# Mutating a nanobody against a DUF370 protein

The target is a DUF370 domain-containing protein from Bacillota.

Target sequence: MYIHLGGNVVVPDKDIIAIFDISVVTTSDATVQFLKISEEEGFVVRISDEKPKSFIITERDKKSIIYMSPISTFTLIKRTQKIEE

Starting nanobody, numbered sequentially along the chain: AVQLQASGGGFVQPGGSLRLSCAASGFTSSRANYGWFRQAPGKEREFVSAIMGRLGITYYADSVKGRFTISRDNSKNTVYLQMNSLRAEDTATYYCARFRYFILAGGSPDFGYDVWGQGTQVTVSS

Structure prediction before any mutation:
Amino acid sequence: MYIHLGGNVVVPDKDIIAIFDISVVTTSDATVQFLKISEEEGFVVRISDEKPKSFIITERDKKSIIYMSPISTFTLIKRTQKIEE
Amino acid sequence: AVQLQASGGGFVQPGGSLRLSCAASGFTSSRANYGWFRQAPGKEREFVSAIMGRLGITYYADSVKGRFTISRDNSKNTVYLQMNSLRAEDTATYYCARFRYFILAGGSPDFGYDVWGQGTQVTVSS
């Protein structure tokens, strides 16, 4: 089962380990620095040029990708909850 | 079976420090997300801190930022919470938990499947 994160990006729901509102990230200096380093190292995918509203941490086969999405966490939560069937 | 054992609680004066430990058994995956939660008598359980994924991404509740540090030692399958500058309002039973995913939107975090450890009591009092 796949979850649409915005743009052309879909990920398997089982690969998702965390979803954060972007404001949570920007209020922590350590987290901001971590994301900057992760982006420079190629672990971060910006889905859109629009200001991101959420970031999604995924993990598969010992590889981690952080997506910065223009979709709100509220919408993403509803998408994950709709997979209950 | 997956089991979590929290320890390290105790009595401490305001301004003191404690280090909590959460030993995990029954699984070997480093993917797991771990968190610390606390509950004071008559209050709802409150999120404290989380460490997530292979990258070890951390997040802290505003009430503990700058005072508490979550960490882990994968060689010992153990998660730690270093609590500094303790205050009376930090008095609670502290629980560690493992969760499949962590979602934070607007306020309190939400989780996928989770496994809870036994609580350890922290009392901050003069």

All structures and binding effects here are computed predictions, not experimental measurements.

## Round 1: R31S and I57L

Q: After R31S and I57L, is the binder predicted to attach to the target better than before?

A: Yes, it is predicted to attach better. In CDR2, the binder's L57 keeps the isoleucine's contacts with target F34 and I57 and also reaches target F20, T31 and F55. In CDR1, S31 gives up the arginine's hydrogen bond to the target K14 backbone and its contact with target I17. Leucine's fit in a largely hydrophobic patch may outweigh that loss. Both mutations enter the running best.

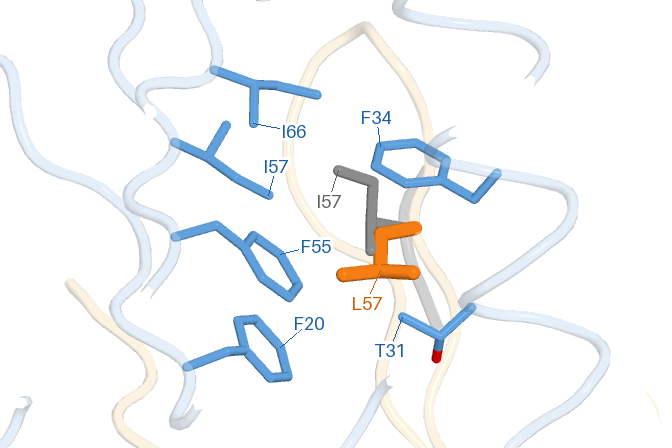
I57L, with the old side chain gray, the new one orange, and target F20, T31, F34, F55, I57 and I66 blue. Here and below, any dashes link polar atoms that lie close in one sampled model; the text goes by what most predictions agree on, which may be fewer bonds.

## Round 2: S30K and L57F

Q: What is the predicted impact of S30K and L57F on binding strength?

A: Predicted binding strength is essentially unaffected. The binder's F57 meets the same target residues as leucine, and K30 loses the serine's faint contact with target E59. Binder Y59 gains target F20, while binder R54 loses its hydrogen bond to target K62. Neither mutation is kept.

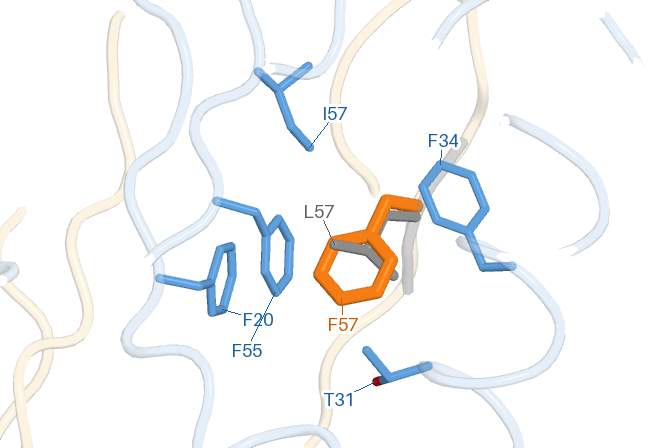
L57F among target F20, T31, F34, F55 and I57.

## Round 3: M52L and F111I

Q: Do M52L and F111I make this a weaker binder in the model?

A: Not weaker; it is predicted to be stronger, in fact. The binder's L52 rests against target F20 as methionine did, and position 111 has no lasting target contact before or after. Packing against target I17 shifts from binder Y101 to N33. The less flexible leucine may suit the F20 ring, but the contacts do not clearly explain the gain. Both mutations are carried forward.

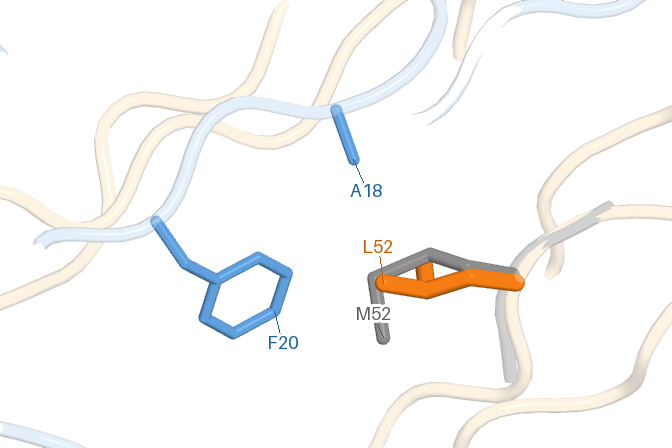
M52L beside target A18 and F20.

## Round 4: F102D and L104Y

Q: Could you say whether the binder is expected to attach better after F102D and L104Y?

A: No, it is expected to attach far less well. In the running best, CDR3 residues F102 and L104 pair backbone to backbone with the target strand at I17, I19 and D21, and both lean on target F20. The mutant cannot be placed reliably, so its contacts are unknown. A charge and a bulkier ring plausibly suit this hydrophobic surface poorly. Both are discarded.

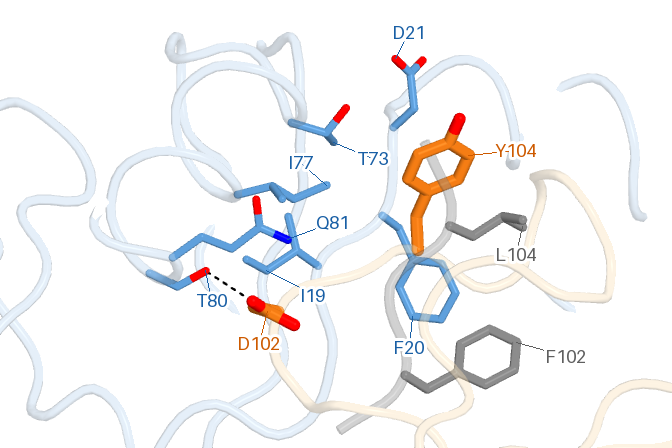
L104Y and F102D with target I19, F20, D21 and I77.

## Round 5: R54E and Y59F

Q: How do R54E and Y59F affect computed binding strength?

A: Computed binding strength decreases. The binder's E54 keeps the backbone hydrogen bond to target E59 but loses the arginine's packing and hydrogen bond with target K62. It also puts a negative charge beside that of E59, which is probably unfavorable. Binder F59 only grazes target V24. The running best stands.

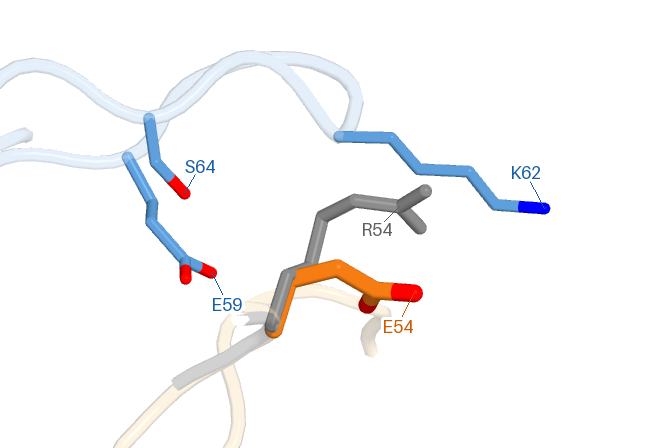
R54E near target E59, K62 and S64.

## Round 6: S31D, Y101F and F102H

Q: Might S31D, Y101F and F102H make this a weaker predicted binder?

A: Yes, a much weaker one in the prediction. CDR3 appears to slip along the target strand: binder F101 takes over the backbone bonds to target I17 and I19 and the contact with F20, leaving binder H102 against I19. Binder L57 loses target T31, F55 and I57, and binder D31 sits near the like-charged target E59. Any of these changes could contribute, and no mutation is kept.

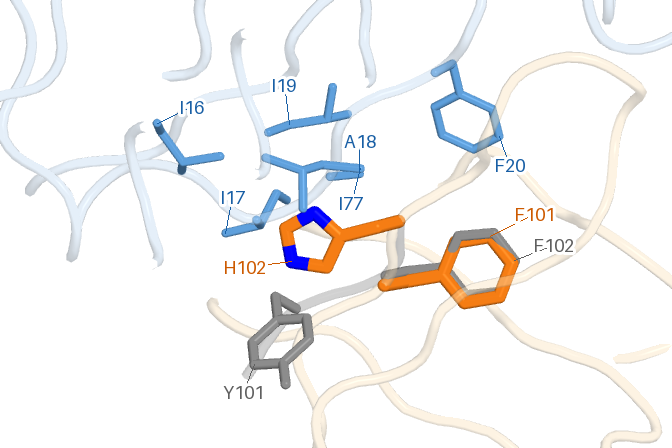
F102H and Y101F along target I16, I17, A18, I19 and F20.

## Round 7: L57Y, Y101L and D110G

Q: With L57Y, Y101L and D110G, does the modelled binder attach better than before?

A: Yes, it attaches better in the model. The binder's Y57 loses target F55 and I57 but keeps F20, T31 and F34 and adds a hydrogen bond to T31, a natural partner for a hydroxyl. Binder L101 settles against target I16 and I17, which tyrosine only brushed. D110G removes a marginal contact with target Q81. The new bond and closer packing may both help, though neither is tested alone. All three mutations join the running best.

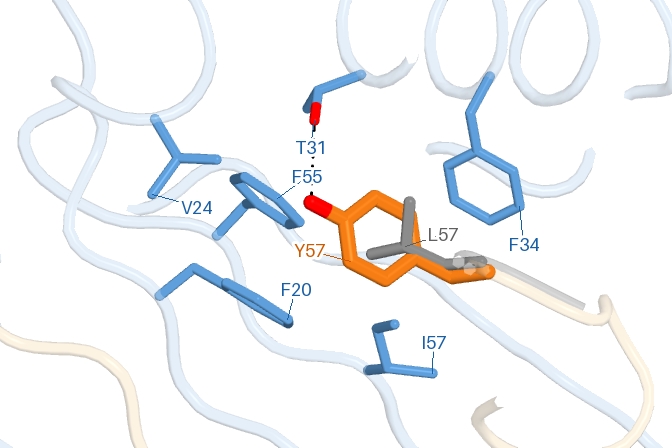
L57Y with target F20, V24, T31, F34, F55 and I57.

## Round 8: R54I, Y57F and L104V

Q: What impact are R54I, Y57F and L104V expected to have on binding strength?

A: Binding strength is expected to decrease. The binder's I54 loses the hydrogen bond to the target K62 backbone, and F57 loses the one to target T31 while gaining target F55 and I57. Binder V104 retains leucine's contacts. The added packing may not repay the lost polar interactions. These mutations are dropped.

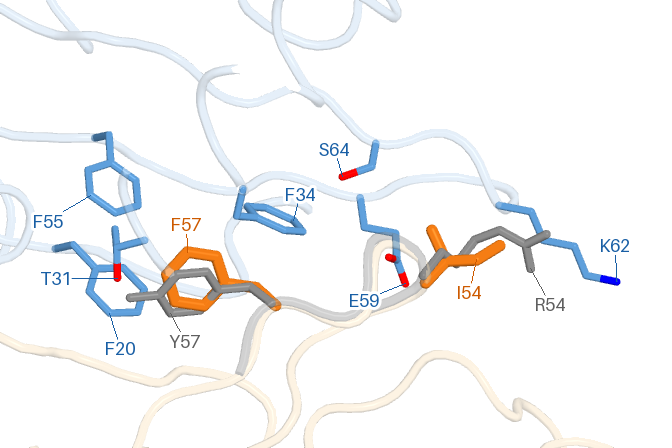
Y57F and R54I with target F20, T31, F34, E59 and K62.

## Round 9: G53Y and F102M

Q: Is the nanobody predicted to be a weaker binder with G53Y and F102M?

A: Yes, it is predicted to be far weaker. The binder's M102 preserves the backbone pairing but no longer covers target A18 and F20, and Y53 finds no stable partner. Binder L52 also leaves F20, while binder R54 trades its backbone bond to target E59 for a salt bridge. Reduced packing around F20 is a plausible cause. Neither mutation is retained.

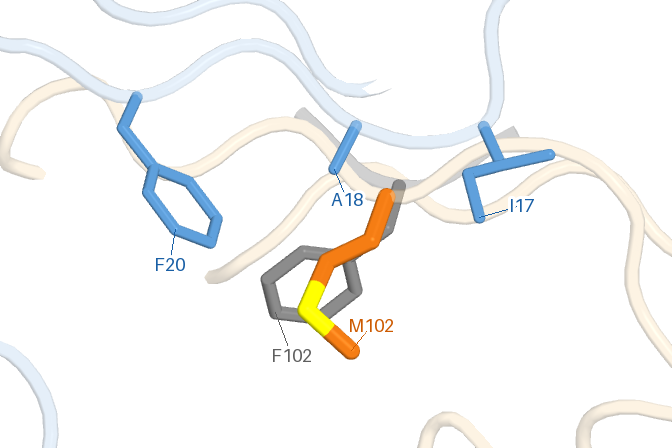
F102M beside target I17, A18 and F20.

## Round 10: S31A and L104I

Q: After S31A and L104I, is the binder expected to attach better?

A: No, it is expected to attach much less well. Yet the binder's I104 keeps leucine's backbone bonds and its contacts with target F20 and V24, and A31 stays peripheral. Binder F102 loses target A18, but other contacts are gained. Isoleucine's branching near the backbone may fit poorly, as valine's might, though the contacts do not explain so large a drop. The running best is unchanged.

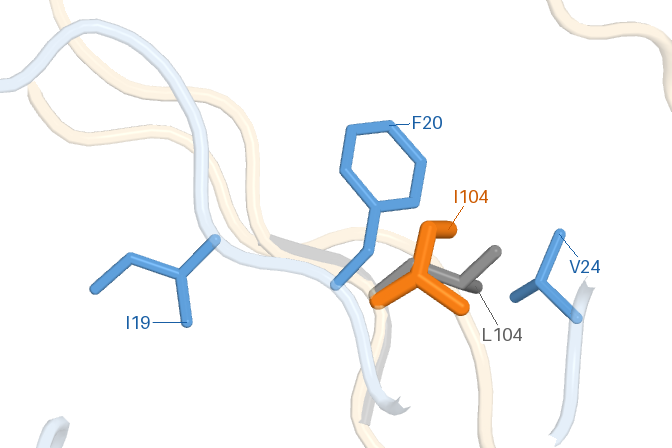
L104I with target I19, F20 and V24.

## Round 11: Y57F and F102Y

Q: Can you identify the impact of Y57F and F102Y on predicted binding strength?

A: Predicted binding strength decreases sharply. Removing the hydroxyl at binder position 57 removes the hydrogen bond to target T31. Adding one at 102 preserves the strand pairing and the contact with target F20, but contact with target A18 is lost. That site may have little tolerance for a polar tip. Both mutations are set aside.

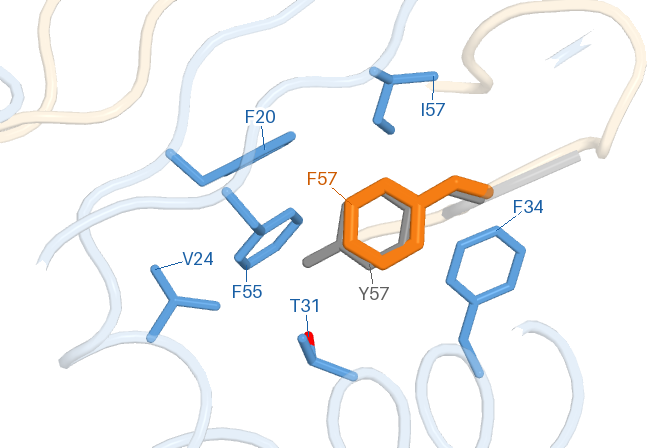
Y57F among target F20, V24, T31, F34, F55 and I57.

## Round 12: R54I, L55G and F102Y

Q: Do R54I, L55G and F102Y give a weaker binder in the prediction?

A: Yes, a far weaker predicted binder. No trustworthy arrangement of the complex emerges, so only the old contacts offer clues. Glycine removes the binder side chain that lay against target F34, F43, S64 and I66, which could compound any cost of replacing binder R54 and F102. Nothing is carried forward.

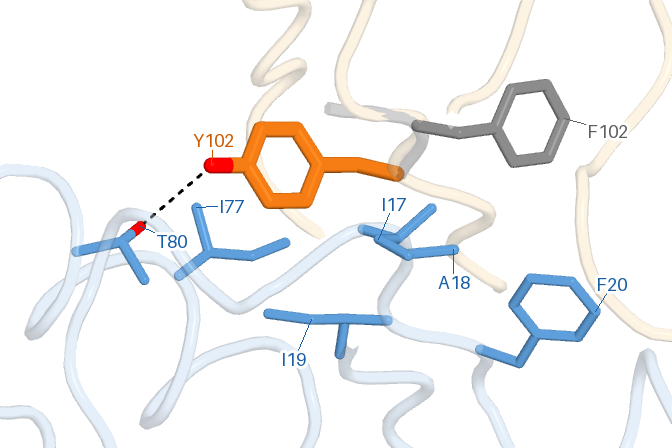
F102Y with target I17, A18, I19 and F20.

## Round 13: L55W and L101I

Q: Could you say whether the modelled binder attaches better after L55W and L101I?

A: No, it attaches far less well in the model. The binder's W55 keeps leucine's partners, adds target I57 and forms a backbone hydrogen bond to target E59. Binder I101 exchanges target I17 for A18, I19 and T80, and binder R100 stops packing against target K14 and forms a salt bridge with target E84. More contacts need not mean a better fit; tryptophan may simply be too large. The running best stays.

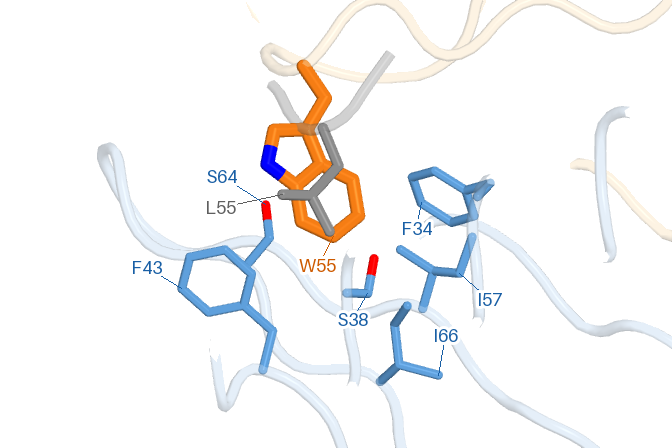
L55W among target F34, S38, F43, I57, S64 and I66.

## Round 14: R100V, L101A and F102L

Q: What do R100V, L101A and F102L do to computed binding strength?

A: Computed binding strength falls steeply. The binder's R100 hydrogen-bonds to the target backbone at D13, K14 and I16, which a valine side chain cannot do. Binder A101 keeps only target I17, and binder L102 loses target A18. Shrinking three neighboring side chains probably loosens CDR3's hold. None is adopted.

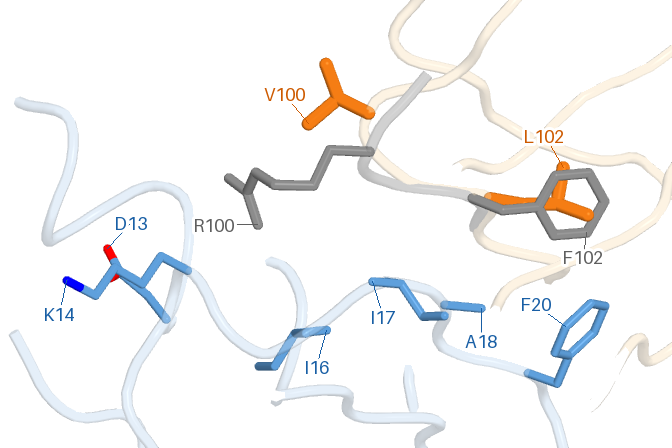
F102L and R100V with target D13, K14, I16, I17, A18 and F20.

## Round 15: S31D and L101F

Q: Would S31D and L101F be expected to make this a weaker binder?

A: Yes, a weaker binder is expected. The binder's F101 keeps target I16 and I17 and adds I19, but binder D31 again brings a negative charge near target E59. Repulsion is a reasonable suspect, although the larger ring cannot be ruled out. Both mutations are left behind.

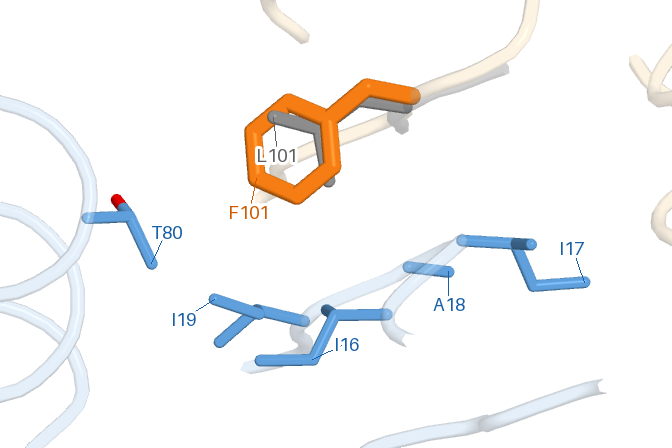
L101F beside target I16, I17, A18, I19 and T80.

## Round 16: F102Y and I103P

Q: Following F102Y and I103P, is the binder predicted to attach better than before?

A: No, it is predicted to attach much less well. The binder's P103 loses isoleucine's contact with target I77. Binder Y102 keeps its backbone bond to target I17 but not I19, and binder L104 loses its bonds to target I19 and D21. Proline's constrained backbone likely disrupts the strand pairing. The running best holds.

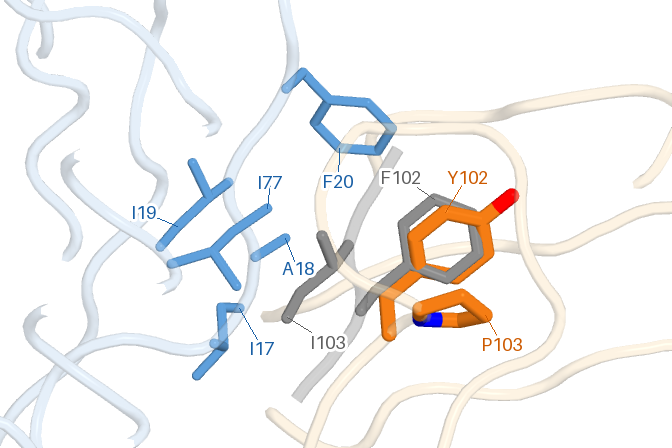
F102Y and I103P with target I17, A18, I19, F20 and I77.

## Round 17: R54Q, Y57F and L101I

Q: How does modelled binding strength respond to R54Q, Y57F and L101I?

A: Modelled binding strength decreases greatly. The binder's Q54 and F57 lose the hydrogen bonds to target K62 and T31, respectively, and binder I101 swaps target I16 for I19. The same bonds vanish in round 8, which supports their importance, but the contacts leave the larger drop here unexplained. All three mutations are discarded.

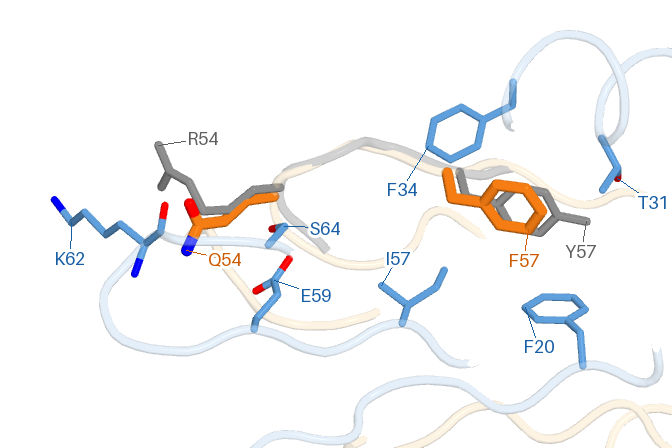
Y57F and R54Q with target F20, T31, F34, E59 and K62.

## Round 18: L55H and Y59T

Q: Can you tell me if L55H and Y59T make this a weaker predicted binder?

A: Yes, it is predicted to be much weaker. The binder's H55 gains a hydrogen bond to target S64 but loses target I66, and binder T59 loses the tyrosine's light touch on target V24. A polar ring is probably a poor substitute for leucine beside target F34 and F43. Neither mutation is kept.

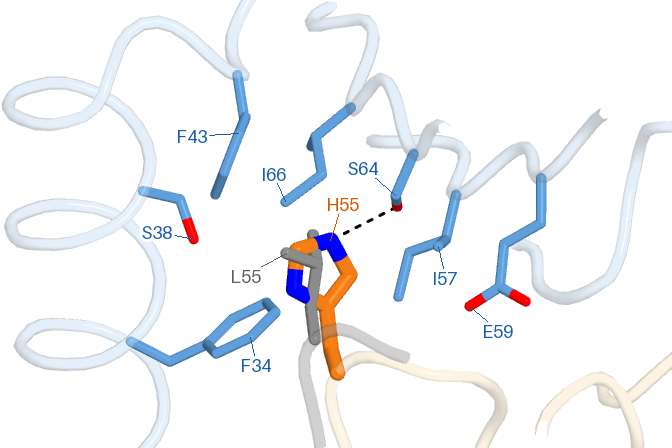
L55H among target F34, F43, S64 and I66.

## The overall best design

The best design comes from round 7 and is predicted to bind far better than the start, with a confidently modelled interface. Relative to the start, it carries R31S, M52L, I57Y, Y101L, D110G and F111I.

Final sequence: AVQLQASGGGFVQPGGSLRLSCAASGFTSSSANYGWFRQAPGKEREFVSAILGRLGYTYYADSVKGRFTISRDNSKNTVYLQMNSLRAEDTATYYCARFRLFILAGGSPGIGYDVWGQGTQVTVSS

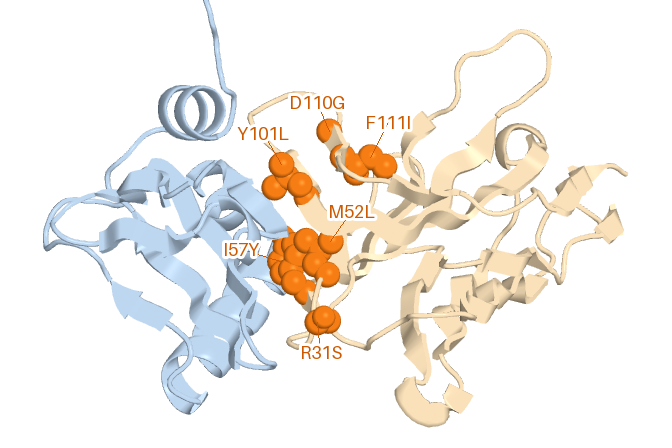
The final complex, with the target pale blue, the binder pale orange and side chains that differ from the start as orange spheres.

## What this target wants from a binder

Every round changes several residues, so preferences at single positions are inferences.

The predictions favor a CDR3 that pairs with the target strand at I17, I19 and D21, using phenylalanine at binder position 102 and leucine at 104. Every round that replaces either fares worse, even when the substitute is similar. Around them, the favored binder has R100 bonding to the target backbone, L101 against target I16 and I17, and I103 against target I77. In CDR1, N33 bonds to the target I17 backbone but is never varied.

In CDR2, the predictions favor leucine at 52 against target F20, leucine at 55 against target F34, F43 and I66, and tyrosine at 57, which combines aromatic packing with a hydrogen bond to target T31. Arginine at binder position 54 supplies a bond to the target K62 backbone that none of its modelled replacements makes.

The predictions disfavor acidic residues at binder positions 31 and 54 near target E59, proline within the paired stretch of CDR3, and a tiny, bulky or polar residue at 55.